A surface that mixes exposed hydrocarbon with acidic side chains poses a double problem: a binder must cover the greasy parts without stranding a carboxylate away from water or a hydrogen-bond donor. Here that surface belongs to a bacterial RelE/ParE family toxin from a type II toxin-antitoxin system, and the binder is a nanobody.

Target sequence: MRTFVVINENIQTQLDKDIKSALFDEEVRLLIAFWKTEIEEIGFDDYLISDLAQSLDDHRLSKDRQGERSITLNPKGGRLIYKYFKGKVTVKVIKISPDHNYS

Starting nanobody: EVQLVESGGGLVQAGGSLRLSCVASGINIRQFWNAWYRQPPGNERDWVATIFELFNFPADSVKGRFTVSRDNAKNTLYLQMNSLEPEDTATYYCWDLKRKIWGQGTLVTVSS

Modelled complex:
Amino acid sequence: MRTFVVINENIQTQLDKDIKSALFDEEVRLLIAFWKTEIEEIGFDDYLISDLAQSLDDHRLSKDRQGERSITLNPKGGRLIYKYFKGKVTVKVIKISPDHNYS
Amino acid sequence: EVQLVESGGGLVQAGGSLRLSCVASGINIRQFWNAWYRQPPGNERDWVATIFELFNFPADSVKGRFTVSRDNAKNTLYLQMNSLEPEDTATYYCWDLKRKIWGQGTLVTVSS
């Protein structure tokens, strides 16, 4: 079953601004593109047990973000937060943050 | 104990080449997201190049000059640096994304 990864325009725009402001290096753009492509190619269930997911420290979040997951983007604490909607077979990117503070 | 140890740095003239090594112990770097970063004197660490599986993603500033490779049998990450320029002078670090660990660094000095 094919999984879709959705990154809405407002999230893309903020990422572009953060890269322009040097809060992220360009590597983050390549990582996110590769991550999205791999999930869409192999499906979310296979992605979760993959070497890629393990490398990115993909894990569930708790408390205020229960139901969401996080991957590591860089050594500066950058993170991508997403949610998987099983009924729609869709990964939706919620936030791309240049540091741990998710605010 | 998990460690990353860089080596191969030194003094080289502009236009020259060096190959850096990053030996991992206590972890298997096979098929993980591994990167080289560099810290020029008095500056922050900047991304240089990343490898995952067979894919090589260089920063624009080193594209065509630097190549990352990996020897899984030796658990070693390499950075081949060609056509070196004085602005490549920095301490070079390897980084393992999964474990969020750095190596100790190896100094590269490029003289004009």

All structures and outcomes here are computed predictions, not experimental measurements. Numbering runs sequentially along each chain rather than following an antibody scheme, and residues belong to the nanobody unless assigned to the target. Each step is compared with the reference, the best design so far, and its substitutions carry forward only if it does better.

## Step 1: W33L, L97S, K98L

With W33L in CDR1 and L97S and K98L in CDR3, the modelled interface deteriorates. In the reference, W33 hydrogen-bonds to target E27 and rests on target L31, L97 meets target T72, and K98 lies along target Q54 and S55. The variant cannot be placed reliably, so its contacts are unknown. Leucine lacks the indole NH of tryptophan, which may be part of the cost.

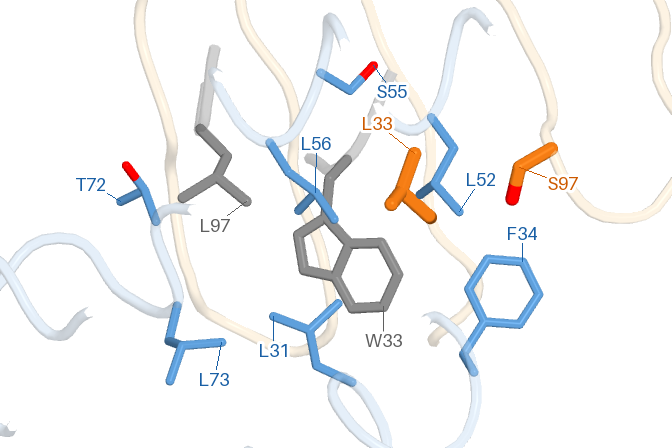
W33L and L97S near target L31, F34, L56 and T72, with old side chains gray, new ones orange and target residues blue. Only one of the repeated predictions is pictured each time, with dashes for its possible hydrogen bonds; the text follows the consensus of the predictions, so the two can differ.

## Step 2: Q31N, F57I

Q31N in CDR1 and F57I in CDR2 leave the modelled interface about the same. Position 31 only grazes the target with either amide. Isoleucine takes over the contact of F57 with target L30, suggesting that this contact does not need a ring.

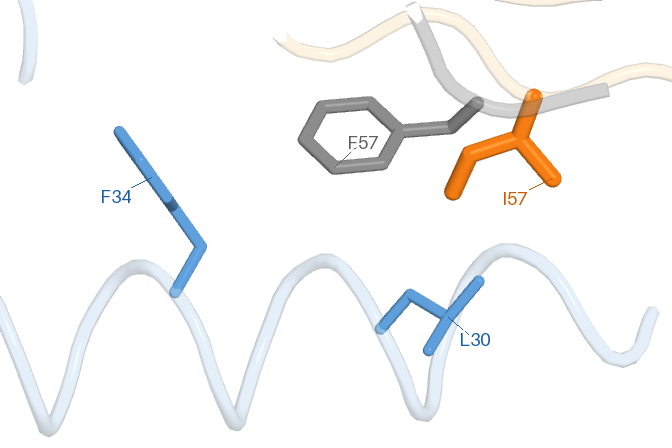
F57I beside target L30 and F34.

## Step 3: W95L, K98N

The modelled interface deteriorates when CDR3 receives W95L and K98N. W95 had lain against target P75, and K98 had formed a backbone-to-backbone hydrogen bond with target S55. No dependable binding geometry emerges. Aromatic faces pair well with proline, so losing the indole plausibly matters, although K98N may contribute.

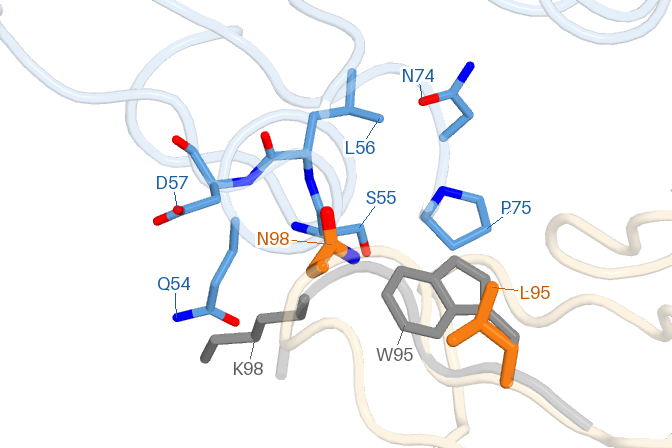
W95L and K98N, laid onto the reference pose, near target Q54, S55 and P75.

## Step 4: T50D, F52W, F55I

CDR2 takes T50D, F52W and F55I, and the modelled interface deteriorates sharply. The reference has T50 hydrogen-bonded to target E27 and both phenylalanines against target F34. The variant's placement is uncertain, but aspartate would put one carboxylate beside another, while the other substitutions would reshape an aromatic cluster.

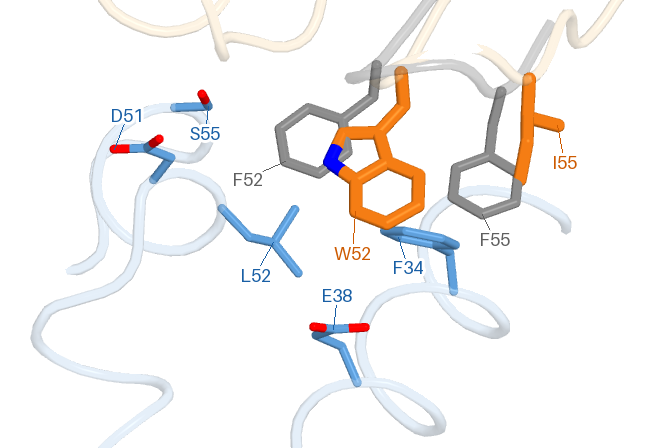
F52W and F55I, laid onto the reference pose, near target F34 and L52.

## Step 5: F52L, K98H

Pairing F52L with K98H makes the modelled interface deteriorate. Leucine offers less surface to target F34 and L52, and histidine may follow target Q54 and S55 less easily than flexible lysine. Without a trustworthy pose, both explanations remain conjecture.

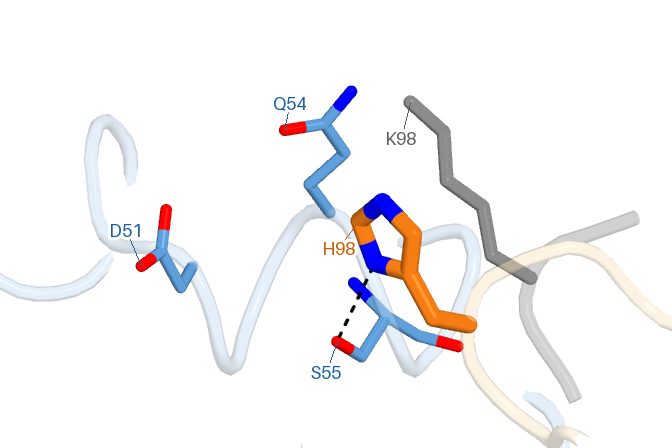
K98H beside target D51, Q54 and S55.

## Step 6: Q31G, F52Y

With Q31G and F52Y, the modelled interface improves greatly, and this variant becomes the reference. Y52 keeps the ring contacts with target F34 and L52, adds target D51, and hydrogen-bonds to the backbone of target L52. G31 remains peripheral. Elsewhere, F32 settles against target D51, while framework residues Y37 and W47 gain a hydrogen bond to target E27 and a contact with target L30, respectively.

Tyrosine seems to suit the edge of a hydrophobic patch, where its hydroxyl can find a polar partner. However, glycine may also let CDR1 adjust, so the gain belongs to the pair.

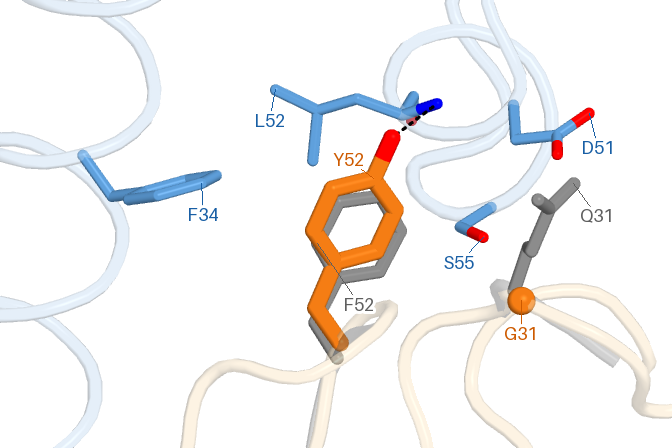
F52Y and Q31G near target F34, D51, L52 and S55.

## Step 7: I29L, F32R, L97Y

I29L and F32R in CDR1, together with L97Y, cause the modelled interface to deteriorate steeply. I29 had no lasting contact, F32 met target D51, and L97 met target T72 and N74. The variant has no reliable pose, so contacts cannot identify the cause.

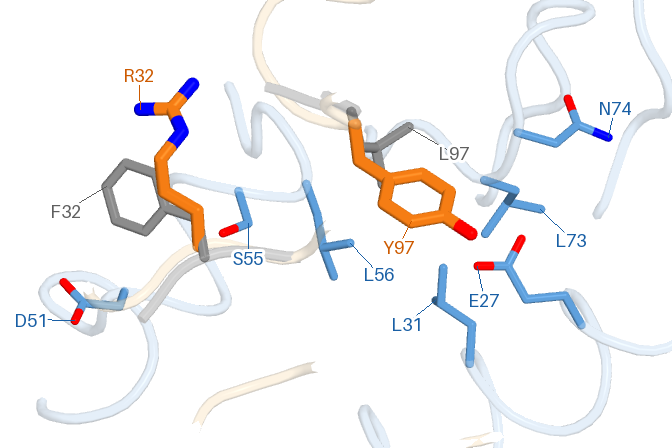
L97Y and F32R, laid onto the reference pose, near target E27, L31, D51 and S55.

## Step 8: R30S, F32R, F57M

The modelled interface deteriorates markedly under R30S, F32R and F57M. R32 merely brushes target S55 where F32 had rested on target D51, and M57 gives up a contact with target F34. The bond from Y37 to target E27 also disappears. New contacts, from W33 to target L56 and from D60 to target E26, apparently do not compensate. Position 30 in CDR1 stays off the target, though it could influence loop shape.

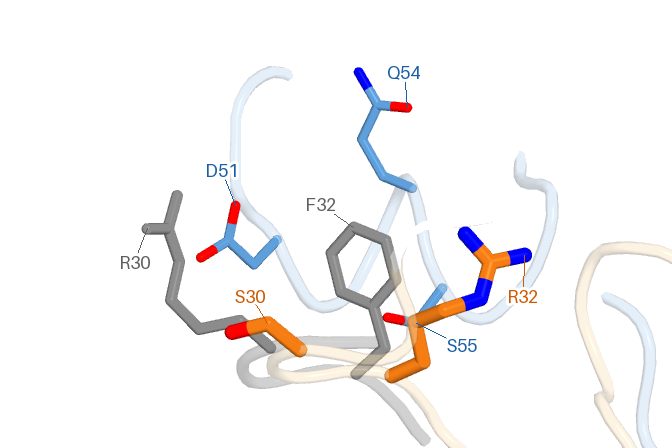
F32R and R30S with target D51, Q54 and S55.

## Step 9: P58S, L97Y

After P58S in CDR2 and L97Y, the modelled interface holds roughly level. Y97 reaches further than leucine, hydrogen-bonding to target E27 and touching target L31, L56, T72 and L73. W33 gains contacts too, while position 58 makes none. Y37 loses its bond to target E27, so one donor may simply replace another. A richer set of contacts does not guarantee a better design.

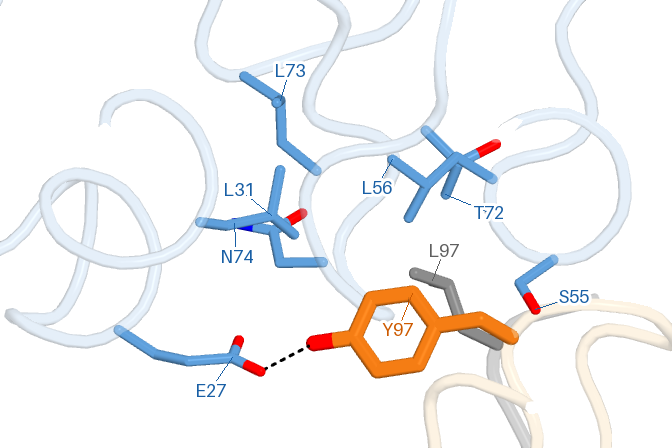
L97Y among target E27, L31, L56, T72 and L73.

## Step 10: R30N, W33E, Y52L

Combining R30N, W33E and Y52L makes the modelled interface deteriorate severely. No pose is dependable, but the old contacts suggest reasons. W33E replaces a donor to target E27 with a like charge and withdraws a ring from target L31 and L52. Y52L removes both the ring against target F34 and the hydroxyl.

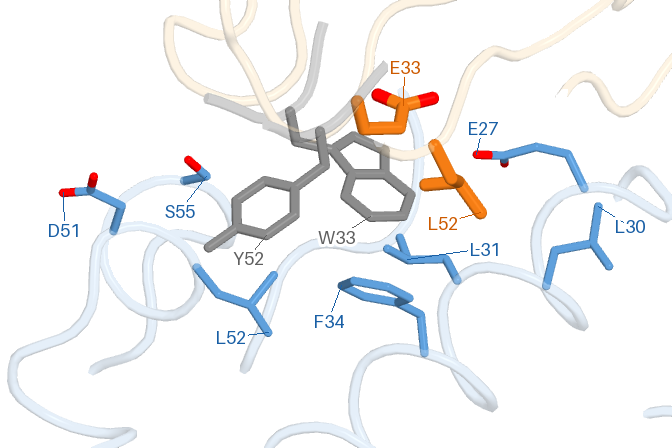
W33E and Y52L near target E27, L31, F34 and L52.

## Step 11: F32R, Y52F, L97H

A large deterioration of the modelled interface follows F32R, Y52F and L97H. Phenylalanine cannot offer a side-chain hydrogen bond to the backbone of target L52, and the other substitutions alter residues that touched target D51, T72 and N74. The new geometry is unresolved, leaving their separate effects unknown.

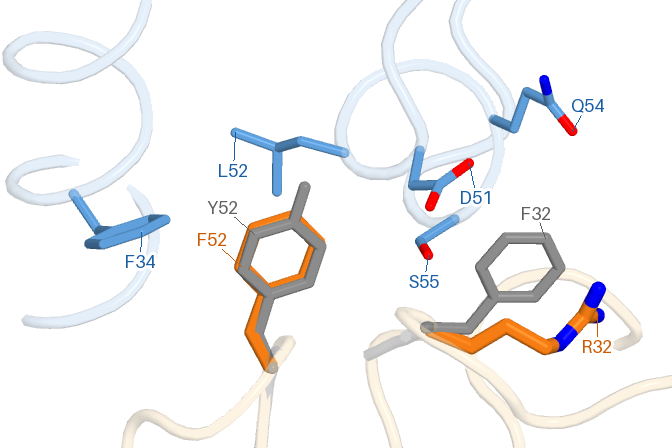
Y52F and F32R, laid onto the reference pose, near target F34, D51 and L52.

## Step 12: N34V, L54D, L97Y

The modelled interface improves with N34V in CDR1, L54D in CDR2 and L97Y, and all three enter the reference. Y97 again replaces Y37 as a partner for target E27 and lies against target L31, L56, T72 and L73. W33 extends to target F34 and L56, and F32 to target S55.

Much the same rearrangement brought no gain in step 9. Neither V34 nor D54 contacts the target consistently, so they may act indirectly; the contacts do not settle it.

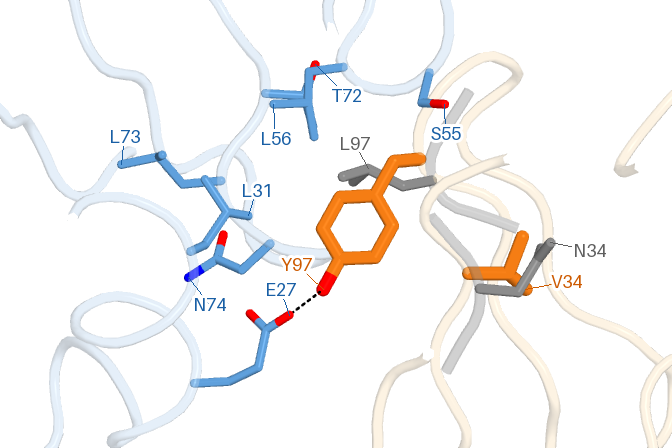
L97Y and N34V with target E27, L31, L56, T72 and L73.

## Step 13: F55L, F57M, W95M

F55L, F57M and W95M remove three aromatic side chains, and the modelled interface deteriorates heavily. F55 and F57 had shared target F34, F57 also touched target L30, and W95 covered target P75. The variant cannot be positioned with confidence; smaller, nonaromatic side chains probably cover these surfaces less well.

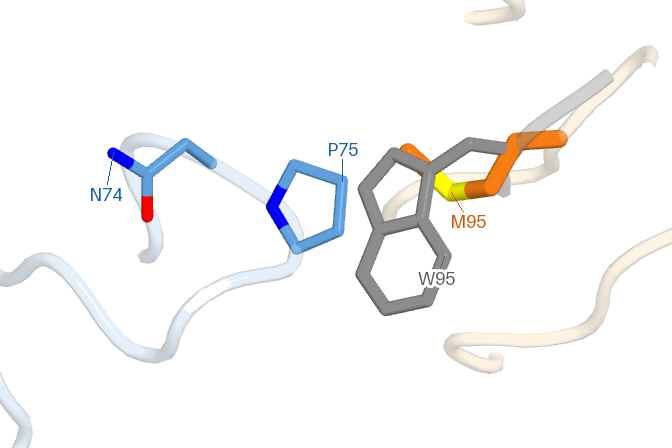
W95M beside target N74 and P75.

## Step 14: F32I, T50I, Y52F

Under F32I, T50I and Y52F, the modelled interface deteriorates sharply. I32 keeps only a glancing contact with target S55, and F52 retains the ring contacts without the backbone bond. I50 still touches target E27 but cannot donate to it. W33 and Y97 also lose their bonds to that carboxylate, although Y37 regains one. Covering a charge while removing its partners is a likely penalty.

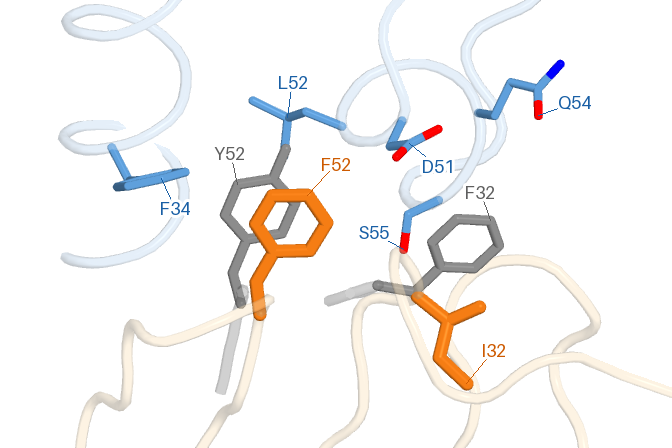
Y52F and F32I near target F34, D51, L52 and S55.

## Step 15: F32R, Y52F

F32R and Y52F on their own leave the modelled interface essentially unchanged. R32 gives up the close fit against target D51, Q54 and S55, and F52 loses the bond to target L52 while keeping its ring contacts. The hydroxyl therefore looks dispensable in this setting. That cautions against crediting it alone for step 6, and points toward T50I in step 14.

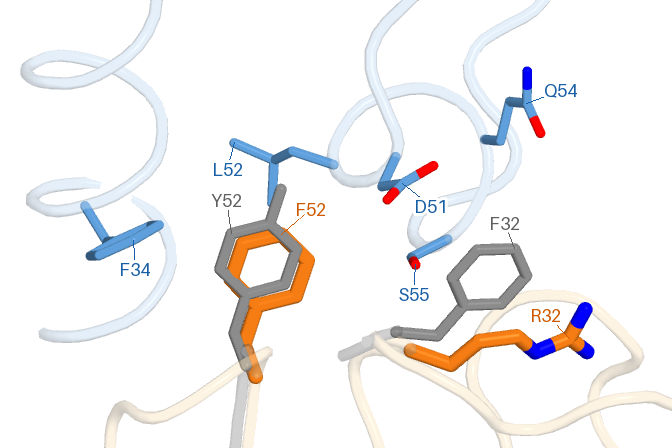
Y52F and F32R beside target F34, D51, L52, Q54 and S55.

## Step 16: F32R, F57M, Y97H

The modelled interface is about level after F32R, F57M and Y97H. H97 loses the bond to target E27 but finds the backbone of target T72 and stays against target L56 and L73, possibly a fair exchange. M57 retains target L30, and R32 skims target S55. Since F32R and F57M are tolerated here, the loss in step 8 may reflect R30S or the different surrounding residues.

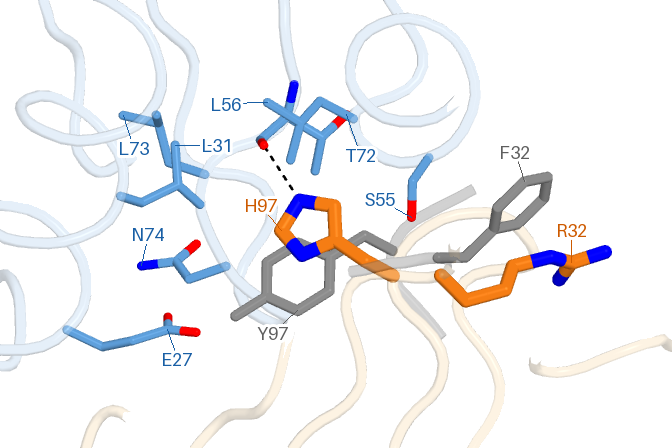
Y97H and F32R with target E27, S55, L56, T72 and L73.

## Step 17: F32Q, Y52S, Y97K

With F32Q, Y52S and Y97K, the modelled interface deteriorates greatly. K97 forms a salt bridge with target E27 and a hydrogen bond to the backbone of target L73, both attractive in principle. Yet S52 scarcely reaches target F34 and L52, and Q32 makes little contact. Because losing F32 was tolerated in steps 15 and 16, the missing ring at 52 is a stronger suspect, though burying lysine may also carry a cost.

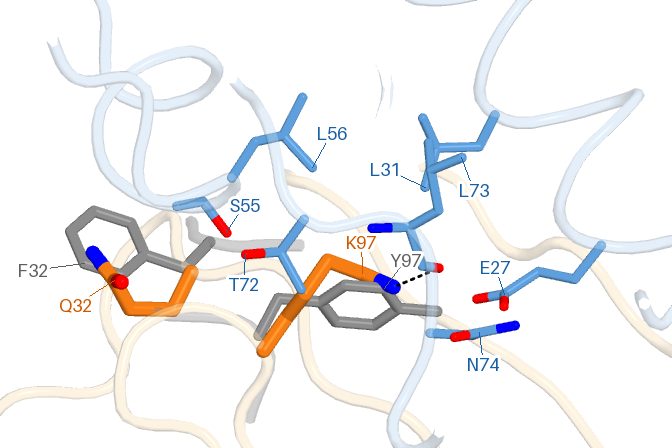
Y97K and F32Q with target E27, L31, S55 and L73.

## Step 18: T50A, Y97L

T50A and the reversion Y97L make the modelled interface deteriorate steeply. Each removes a hydrogen bond to target E27, and L97 retreats to target T72 and N74. F32 also loses target D51, and W33 loses target L52. As in step 14, the returning bond from Y37 seems insufficient to satisfy the carboxylate.

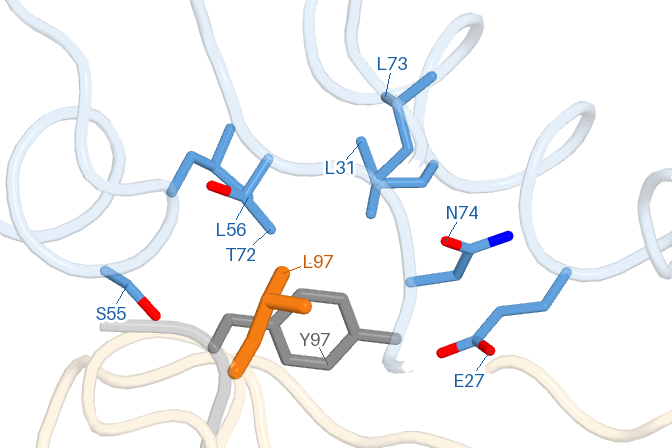
Y97L near target E27, L31, T72 and N74.

## Step 19: F32R, N56T, P58S

When F32R joins N56T and P58S in CDR2, the modelled interface improves, giving a new reference. The contacts do not explain why. R32 only brushes target S55, and positions 56 and 58 stay clear of the target. Y52 loses target D51, Y97 loses target T72, and framework D46 approaches the like-charged target D25. Extra positive charge might suit this acidic surface, but R32 forms no salt bridge, and earlier variants carrying it brought no gain.

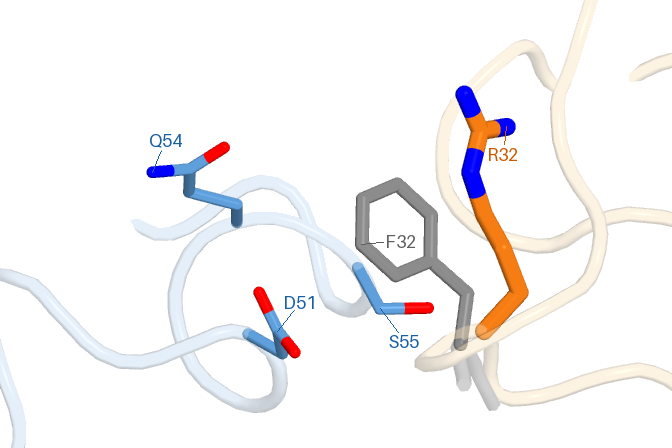
F32R beside target D51, Q54 and S55.

## The resulting design and its lessons

The design from step 19 is the best overall, with a modelled interface greatly improved over the start. It carries Q31G, F32R, N34V, F52Y, L54D, N56T, P58S and L97Y.

Final nanobody: EVQLVESGGGLVQAGGSLRLSCVASGINIRGRWVAWYRQPPGNERDWVATIYEDFTFSADSVKGRFTVSRDNAKNTLYLQMNSLEPEDTATYYCWDYKRKIWGQGTLVTVSS

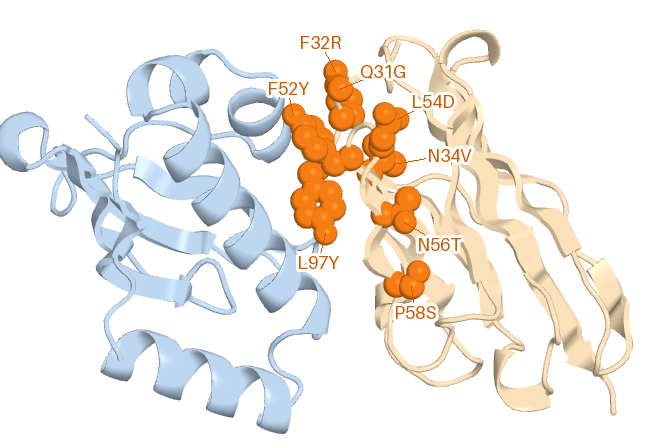
The final complex, with the target pale blue, the nanobody pale orange and side chains that differ from the start as orange spheres.

Because substitutions always came in groups, preferences at single positions are inferences. The predictions favor neutral hydrogen-bond donors around target E27, supplied by W33, T50 and Y97. Every variant altering W33 or T50 fares worse, whereas position 97 can also accommodate histidine.

They also favor aromatic cover for the hydrophobic surfaces. Position 52 appears to need a tyrosine or phenylalanine ring against target F34 and L52, supported by F55 and a more adaptable hydrophobic residue at 57. W95, with Y37 and W102, covers target P75. At the polar edge, K98 pairs its backbone with target S55, while K100 and E44 form salt bridges with target D57 and K76, respectively.

Position 32 can do without its ring in some settings. What the predictions disfavor is placing an acid beside target E27, stripping away that carboxylate's donors, or trading the rings at 33, 52 and 95 for smaller, nonaromatic side chains.